Designing a minibinder against a PRC-barrel domain protein

The surface this binder covers is an exposed strand edge, flanked by loops bearing aromatic and charged side chains, on a PRC-barrel domain-containing protein from Bacillota. The 65-residue binder meets it with three strands and a helix. All structures and outcomes here are computed, not measured.

Target sequence: MWVDEQQTLWEERNRDIWQLPIISDDGEYCGNVIAQIVEPQEYLVRYLVVFSKGEQKHYLLPSDTVERIDQVVQCKVEAAYLRELPPFGRQISRQFEEEVYKAIGLTPYWE

Starting binder: DEDFIYSAYVEPYPFKPGEPARFHIGFQRKNGKIVDKDVTVEGVKTKKELNDAGFDLLKKYKDLI

Computed backbone of the complex, before any changes:
């Protein structure tokens, strides 16, 4: 175990925001990518982990919403919906993934 | 079932020219347990190489945790 019970690795790395910005469908800056959540059999990116200083939260952006990646990550979700994404802590469950897809109004990848 | 990996996580630390690339990687099992590790990789020079290295680490360490 690389992280002890009294200190989570997530909290220590919360300030290391260096990856591309997320730009909403309506052109608003909505945080920066800090990590990727990967499906472990085929190594498919399922989510980008985004930190939003404005909303003071981490959230999961489904890869299904990504339109283009160049100097920014352009997604097809308006900022108002991105702000409603549930805060991501550390663990993923199907229930949490369902909440993510419901908040943005998309059919989940597993359906 | 308890050995089933539900998801994988890869996070590159800020990259400094002249230093090895550093990553935090993790695997979550079906029961919610997370095993994670910091790893360094030499010779990374571009963002594409950084991303590729992160995925290579997931492939390498998945069977070792």
């Amino acid at each position: 175990m690389w992280v002890d019970e009294q200190q989570t690795l997530w909290e220590e790395r919360n300030r290391d925001i260096w990856q591309l910005p997320i730009i909403s469908d309506d052109g608003e800056y909505c945080g920066n990518v800090i990590a990727q959540i990967v499906e472990p059999q085929e190594y498919l990116v399922r989510y980008l982990v985004v930190f939003s200083k404005g909303e003071q939260k981490h959230y999961l952006l489904p890869s299904d919403t990504v339109e283009r990646i160049d100097q920014v990550v352009q997604c097809k979700v308006e900022a108002a919906y991105l702000r409603e994404l549930p805060p991501f802590g550390r663990q993923i469950s199907r229930q949490f993934e369902e909440e993510v897809y419901k908040a943005i109004g998309l059919t989940p990848y597993w359906e | 079932d308890e050995d089933f990996i539900y998801s994988a996580y890869v996070e590159p630390y800020p990259f400094k020219p002249g230093e090895p690339a550093r990553f935090h990687i993790g695997f979550q099992r079906k029961n919610g347990k997370i095993v994670d590790k910091d790893v360094t990789v030499e010779g990374v020079k571009t963002k594409k190489e950084l991303n590729d290295a992160g995925f290579d680490l997931l492939k390498k360490y998945k069977d070792l945790i």

Each variant is compared with the template, the best design so far. Mutated residues always belong to the binder, and the partners they touch belong to the target.

1. What follows from Ala8 to Met, Pro12 to Ala and Gln28 to Asn? In the first strand, Ala8 pairs backbones with target Val38 and Pro12 rests on Trp18; in the second, Gln28 hydrogen-bonds to the backbone of target Ile92. Prediction: The variant ranks far worse, with no reliable pose. The shorter Asn may fall short of Ile92, though no mutation is tested alone.

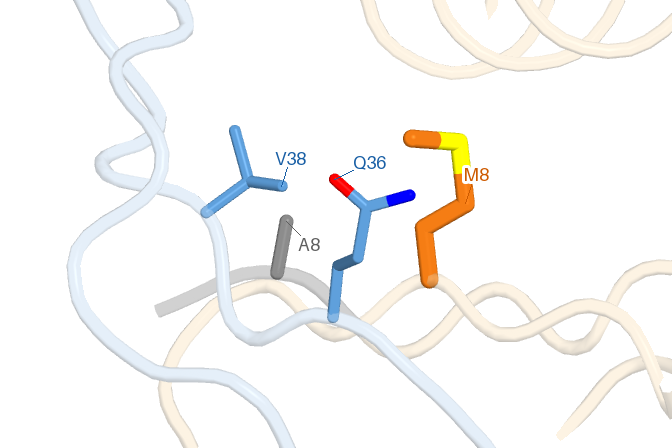
Ala8 to Met near target Gln36 and Val38, with the old side chain gray, the new one orange and target residues blue. Throughout, dashed lines are the polar contacts of just the one model drawn; the discussion ignores those that don't recur across predictions.

2. How does the binder take Glu11 to Tyr, Leu50 to Val and Phe55 to Leu? Glu11, in the first strand, touches target Ala35. From the helix, Leu50 meets Trp18 and Phe55 covers Gln36, Val38, Tyr43 and Val45. Prediction: Binding is predicted to weaken sharply, and placement becomes uncertain. Two smaller helix side chains plausibly leave hydrophobic surface uncovered.

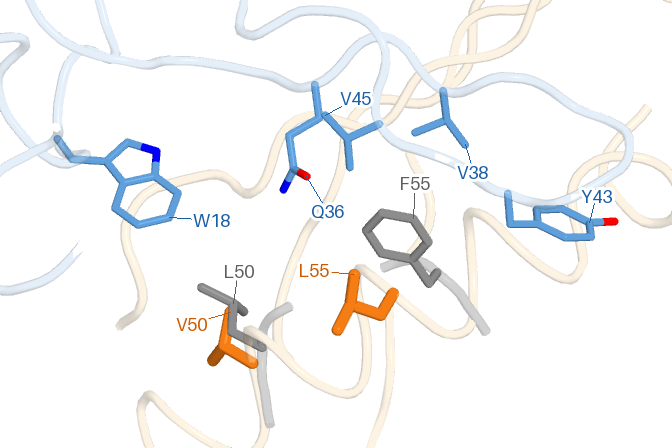
Phe55 to Leu and Leu50 to Val near target Trp18, Val38 and Tyr43.

3. What about Pro14 to Asn with Ile34 to Tyr? Pro14, in a loop, lies against target Trp18, and Ile34, in the third strand, against Arg90. Prediction: The pair is predicted to be neutral, and the template stays. Asn14 only grazes target Arg13, Tyr34 only grazes Arg90, and binder Leu58 leaves Tyr43. These contacts seem dispensable here.

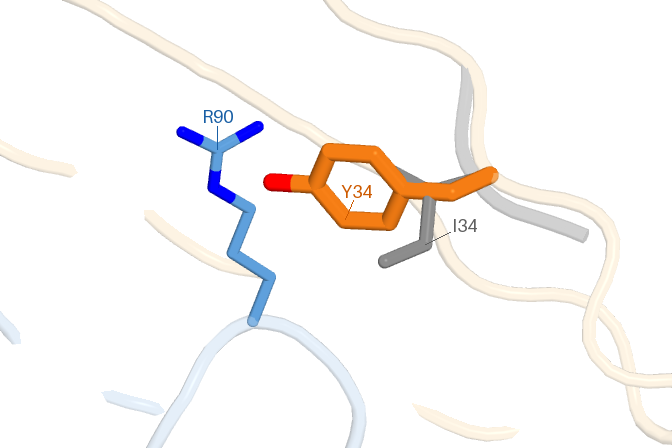
Ile34 to Tyr beside target Arg90.

4. Where do Glu11 to Leu, Leu58 to Phe and Lys59 to Leu lead? Glu11 touches target Ala35; on the helix, Leu58 meets Val38 and both it and Lys59 touch Tyr43. Prediction: This ranks far worse, and no dependable complex emerges. The rigid Phe ring may crowd Val38, or losing two charges may matter.

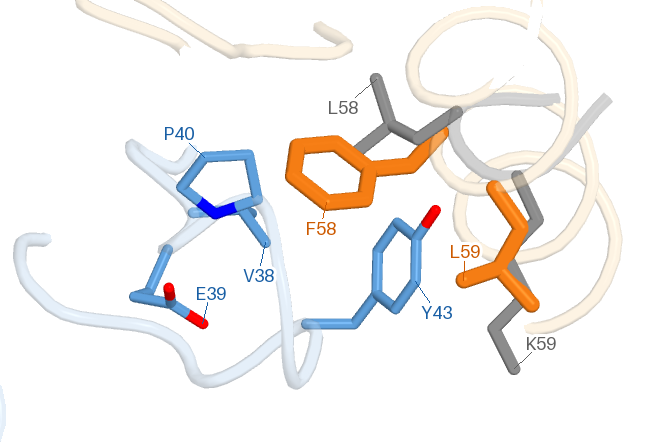
Leu58 to Phe and Lys59 to Leu near target Val38 and Tyr43.

5. What happens with Pro12 to Phe, Lys37 to Pro and Asn51 to Val? Pro12 sits on target Trp18, third-strand Lys37 has no lasting partner, and helix residue Asn51 hydrogen-bonds to Gln36. Prediction: The set is predicted to be strongly deleterious, leaving the binder's position unresolved. Val cannot make Asn's hydrogen bond, and proline, lacking a backbone NH, could disrupt the binder's sheet.

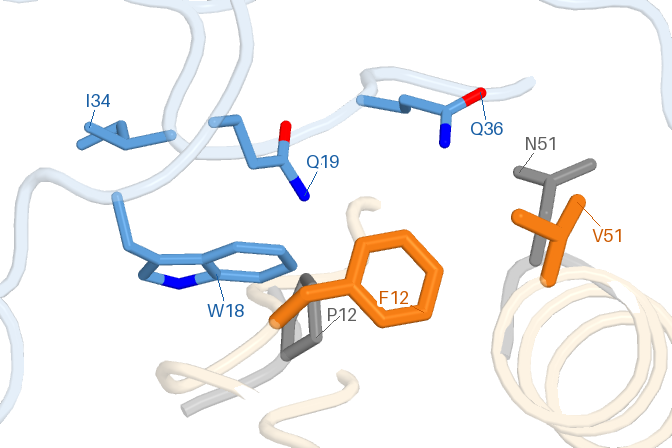
Pro12 to Phe and Asn51 to Val near target Trp18 and Gln36.

6. How do His24 to Leu, Gln28 to Asp and Lys47 to Glu fare? Second-strand His24 makes no steady contact, Gln28 lies along target Gln91 and Ile92, and Lys47, on the helix, brushes Trp18 and Leu20. Prediction: The variant is predicted to bind much more weakly, without a credible pose. Asp is shorter than Gln and cannot donate a hydrogen bond, which may cost the link to Ile92.

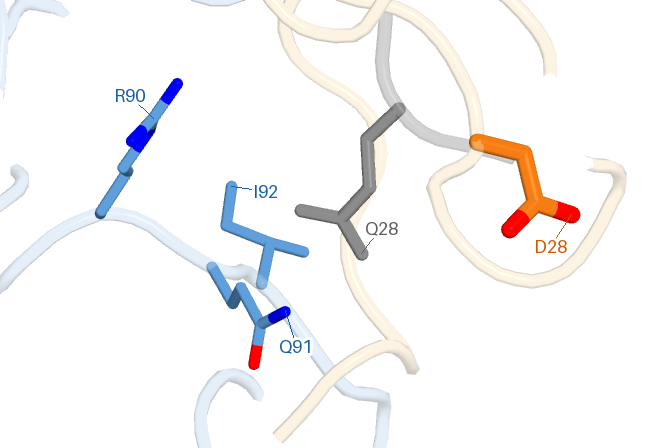
Gln28 to Asp near target Arg90, Gln91 and Ile92.

7. What comes of Ala8 to Met with Asp63 to Lys? Ala8 packs against target Val38 and pairs with its backbone, while Asp63, on the helix, has no steady partner. Prediction: The variant ranks better and becomes the template. Met8 keeps the pairing and also reaches Pro40 and Tyr43; Lys63 stays uninvolved. The pose shifts: binder Tyr9 gains Val49 and Lys47 gains Asp16, while Phe55 and Leu58 leave Tyr43 and Lys62 releases Gln41. Flexible Met probably fills space that Ala left open, although the charge reversal may contribute.

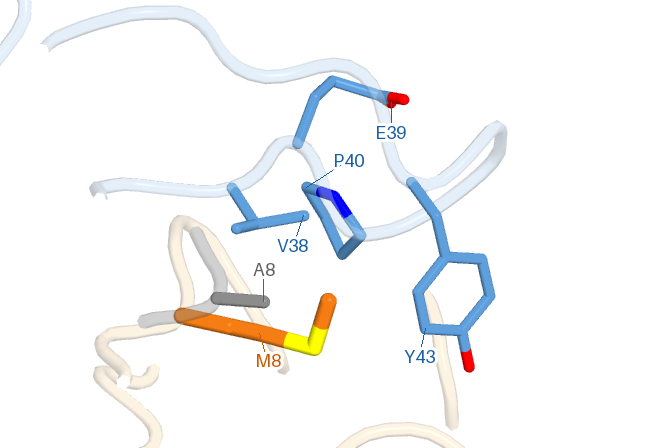
Ala8 to Met near target Val38, Pro40 and Tyr43.

8. And Glu2 to Asn, Met8 to Ile and Lys47 to Ser? Glu2, in the opening loop, has no regular partner; Met8 spans target Val38, Pro40 and Tyr43, and Lys47 lies against Asp16. Prediction: A large weakening of binding is predicted, with no trustworthy pose. Branched Ile may fit poorly where Met extends, and Ser removes a positive charge beside Asp16.

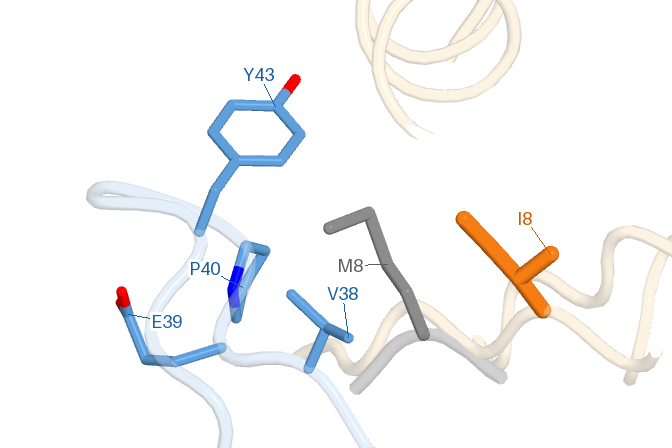
Met8 to Ile near target Val38, Pro40 and Tyr43.

9. What do Ile5 to Met, Leu58 to Val and Lys62 to Leu do? Loop residue Ile5 rests on target Pro40, Leu58 on Val38, and Lys62, on the helix, hydrogen-bonds to Pro40's backbone. Prediction: They rank far worse, and the docking is uncertain. Leu cannot supply that bond, and Val has less reach; either could contribute.

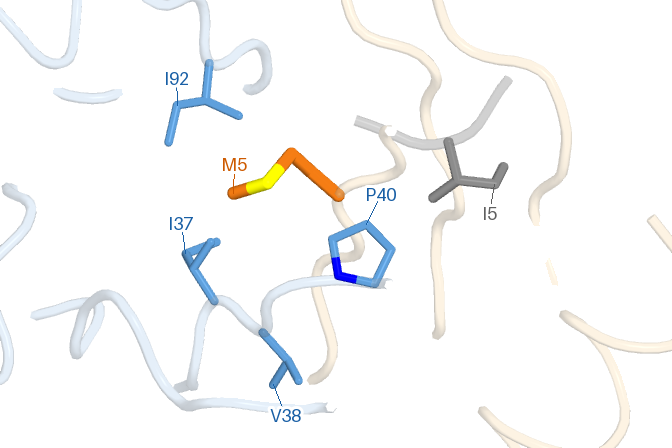
Ile5 to Met near target Pro40 and Ile92.

10. What is the effect of Ile5 to Val, Tyr9 to Met and Leu58 to Ile? Ile5 touches target Pro40, first-strand Tyr9 covers Ala35, Ile37 and Val49, and Leu58 meets Val38. Prediction: The combination is predicted to be highly deleterious. In a shifted pose, Val5 scarcely reaches Pro40, Met9 misses Val49, and binder Met8 loses Pro40 and Tyr43. Ile58 and Lys62 pick up Tyr43, apparently too little to offset the looser packing along the strand.

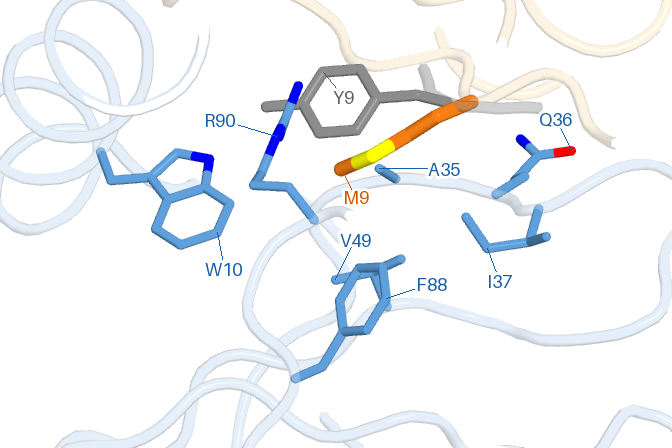
Tyr9 to Met near target Ala35, Ile37 and Val49.

11. What if we take Val10 to Trp and Asp52 to Trp? Val10, in the first strand, pairs backbones with target Gln36, and Asp52, on the helix, forms a salt bridge with Arg15. Prediction: Much weaker binding is predicted, and no clear pose results. The salt bridge becomes impossible, and a bulky ring at position 10 may push the paired strands apart.

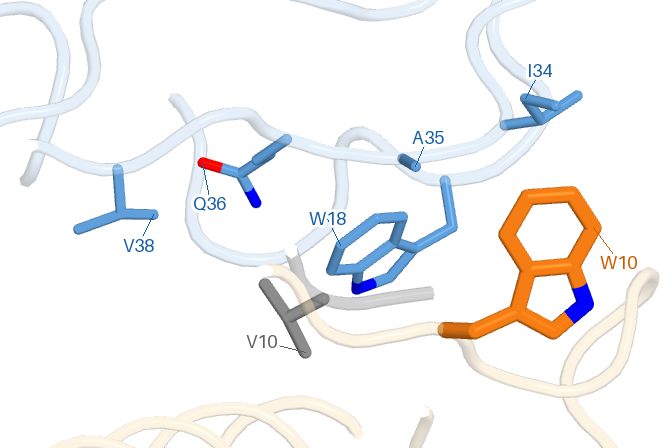
Val10 to Trp near target Trp18 and Gln36.

12. How about Tyr6 to Phe, Glu11 to Ile and Lys62 to Met? First-strand Tyr6 lies on target Ile92 and Ser93 and hydrogen-bonds to Glu97 and the Arg94 backbone. Glu11 touches Ala35, and Lys62 bonds to Pro40. Prediction: This variant ranks far below the template and cannot be placed reliably. Losing Tyr's hydroxyl and Lys's amine plausibly removes polar anchors that shape alone cannot replace.

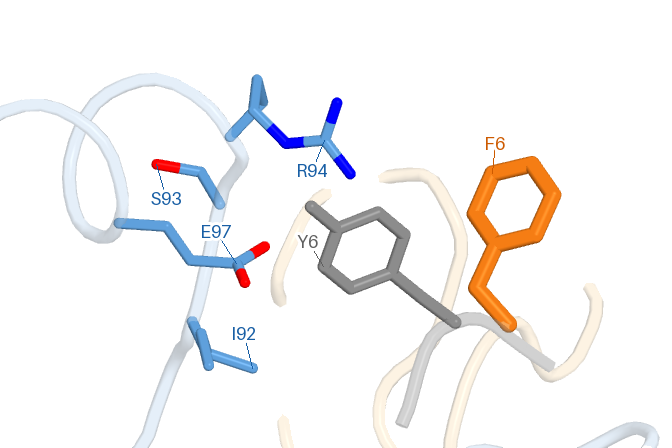
Tyr6 to Phe near target Ile92, Arg94 and Glu97.

13. What results from Pro12 to Ala, Arg29 to Leu and Asp36 to Glu? Pro12 meets target Trp18, second-strand Arg29 has no steady contact, and third-strand Asp36 forms a salt bridge with Arg90. Prediction: These mutations are predicted to strengthen binding and are carried forward. Ala12 keeps Trp18, Glu36 keeps the bridge, and Leu29 finds no partner, so the contacts leave the gain unexplained. With Met8 and Ala12 both now accepted, Gln28 to Asn becomes the likeliest cause of variant 1's fall.

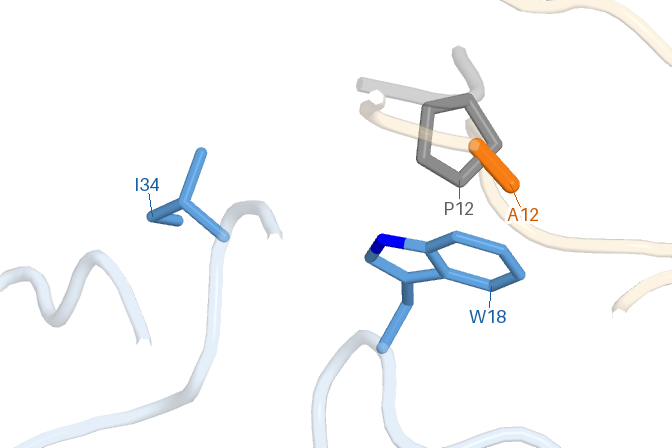
Pro12 to Ala near target Trp18 and Ile34.

14. Where do Ile5 to Val, Met8 to Glu and Ile34 to Val leave us? Ile5 touches target Pro40, Met8 lies among Val38, Pro40 and Tyr43, and binder Ile34 meets Arg90 and Gln91. Prediction: The ranking is far worse, with the pose in doubt. Glu would bring a charge into a largely nonpolar patch beside target Glu39, which is probably costly.

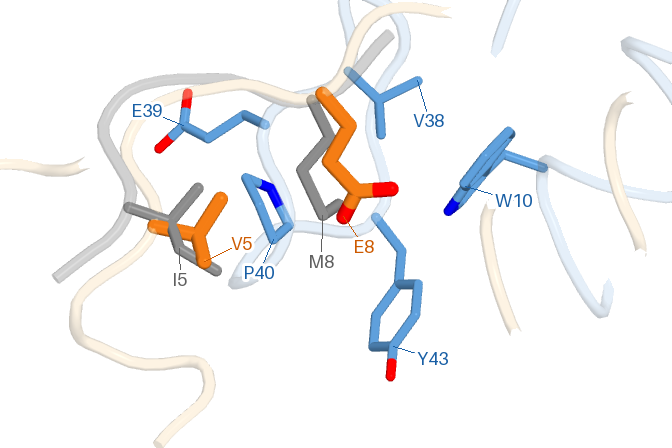
Met8 to Glu and Ile5 to Val near target Val38, Glu39, Pro40 and Tyr43.

15. How does the interface respond to Ile5 to Trp and Ala12 to Arg? Ile5 rests on target Pro40 and Ala12 on Trp18. Prediction: The variant is predicted to bind far more weakly. The pose moves, Trp5 just brushes Glu39 and Ile92, and Arg12 holds no partner. Binder Tyr6 loses Ile92, Ser93 and its bond to Arg94, suggesting that the added bulk dislodges this anchor.

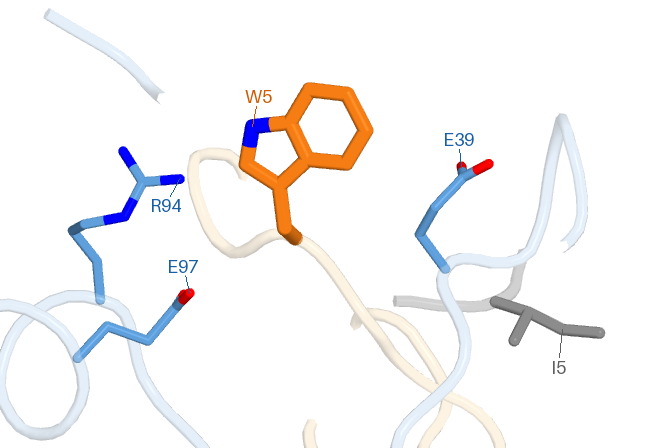
Ile5 to Trp near target Glu39, Arg94 and Glu97.

16. What do we expect from Glu11 to Tyr, Ala12 to Asn and Lys48 to Phe? Glu11 lies against target Ile34 and Ala35, Ala12 against Trp18, and Lys48, on the helix, has no lasting contact. Prediction: They are predicted to be severely deleterious, giving no convincing pose. Larger side chains may not suit this end of the strand, though Phe48 could also be responsible.

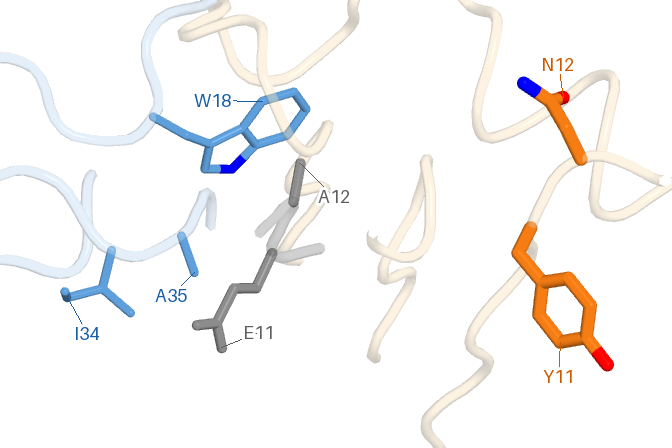
Glu11 to Tyr and Ala12 to Asn near target Trp18, Ile34 and Ala35.

17. What of Phe4 to Asp, Phe15 to Trp and Ile65 to Val? All sit in loops, and only Phe15 even grazes the target, at Asp16. Prediction: The variant is predicted to bind more tightly and becomes the template. None of the new side chains holds a steady target contact, but second-strand Phe23 now meets target Trp18. The benefit may be indirect, through a small rearrangement of the binder.

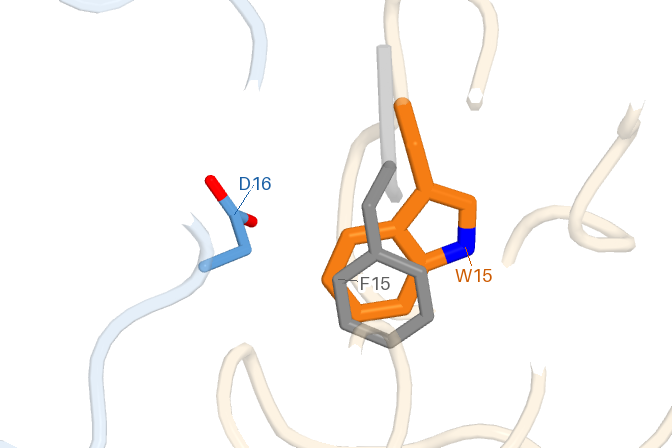
Phe15 to Trp beside target Asp16.

18. What follows from Val10 to Ala, Gln28 to Leu and Asn51 to Glu? Val10 packs against target Trp18 and makes backbone bonds to it and Gln36; Gln28 bonds to Ile92, and Asn51 to Gln36. Prediction: It ranks much worse. Ala10 keeps the Gln36 pairing but loses Trp18, while Leu28 and Glu51 hardly reach their partners. Binder Gly32, Ile34 and Lys47 also lose contacts with Gln91, Arg90 and Arg15, respectively. Several anchors seem to loosen together.

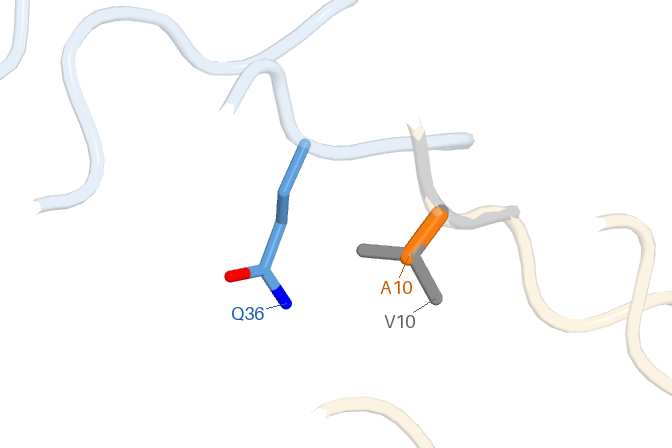
Val10 to Ala beside target Gln36.

The best design is variant 17, which combines its own mutations with those of variants 7 and 13. It ranks far better than the start, and its interface is predicted with confidence.

Final binder: DEDDIYSMYVEAYPWKPGEPARFHIGFQLKNGKIVEKDVTVEGVKTKKELNDAGFDLLKKYKKLV

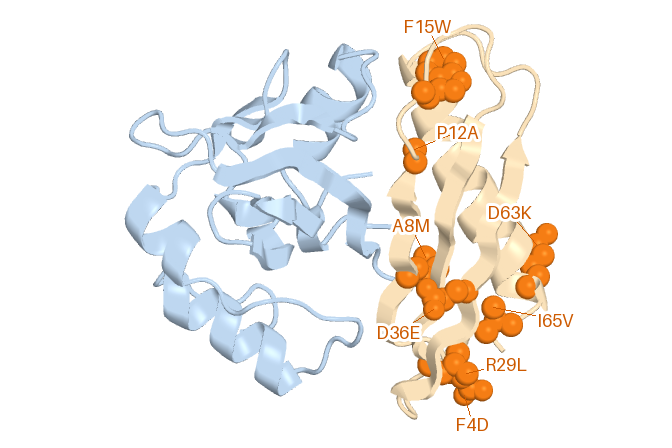
The final complex, with the target pale blue, the binder pale orange and side chains that differ from the start as orange spheres.

What does this target want? The predictions favor a binder strand whose positions 8 and 10 pair with the backbones of target Val38 and Gln36. Along it, they favor flexible, nonpolar Met8 against Pro40 and Tyr43, aromatic Tyr9 over Ile37 and Val49, and compact Val10 and Ala12 against Trp18. Binder Ile5 packs against target Pro40, while Leu50, Phe55 and Leu58 cover Trp18, Val45 and Val38. Around this core, the favored polar anchors are binder Tyr6 to target Arg94 and Glu97, Gln28 to Ile92, Asn51 to Gln36, Lys62 to Pro40, and an acid at position 36 facing Arg90.

The predictions disfavor bulk at binder positions 5, 10 and 12, branching or charge at 8, hydrophobic replacements for Glu11, smaller packing residues on the helix, and loss of the hydrogen-bonding side chains. Because mutations always came in groups, each preference remains an inference.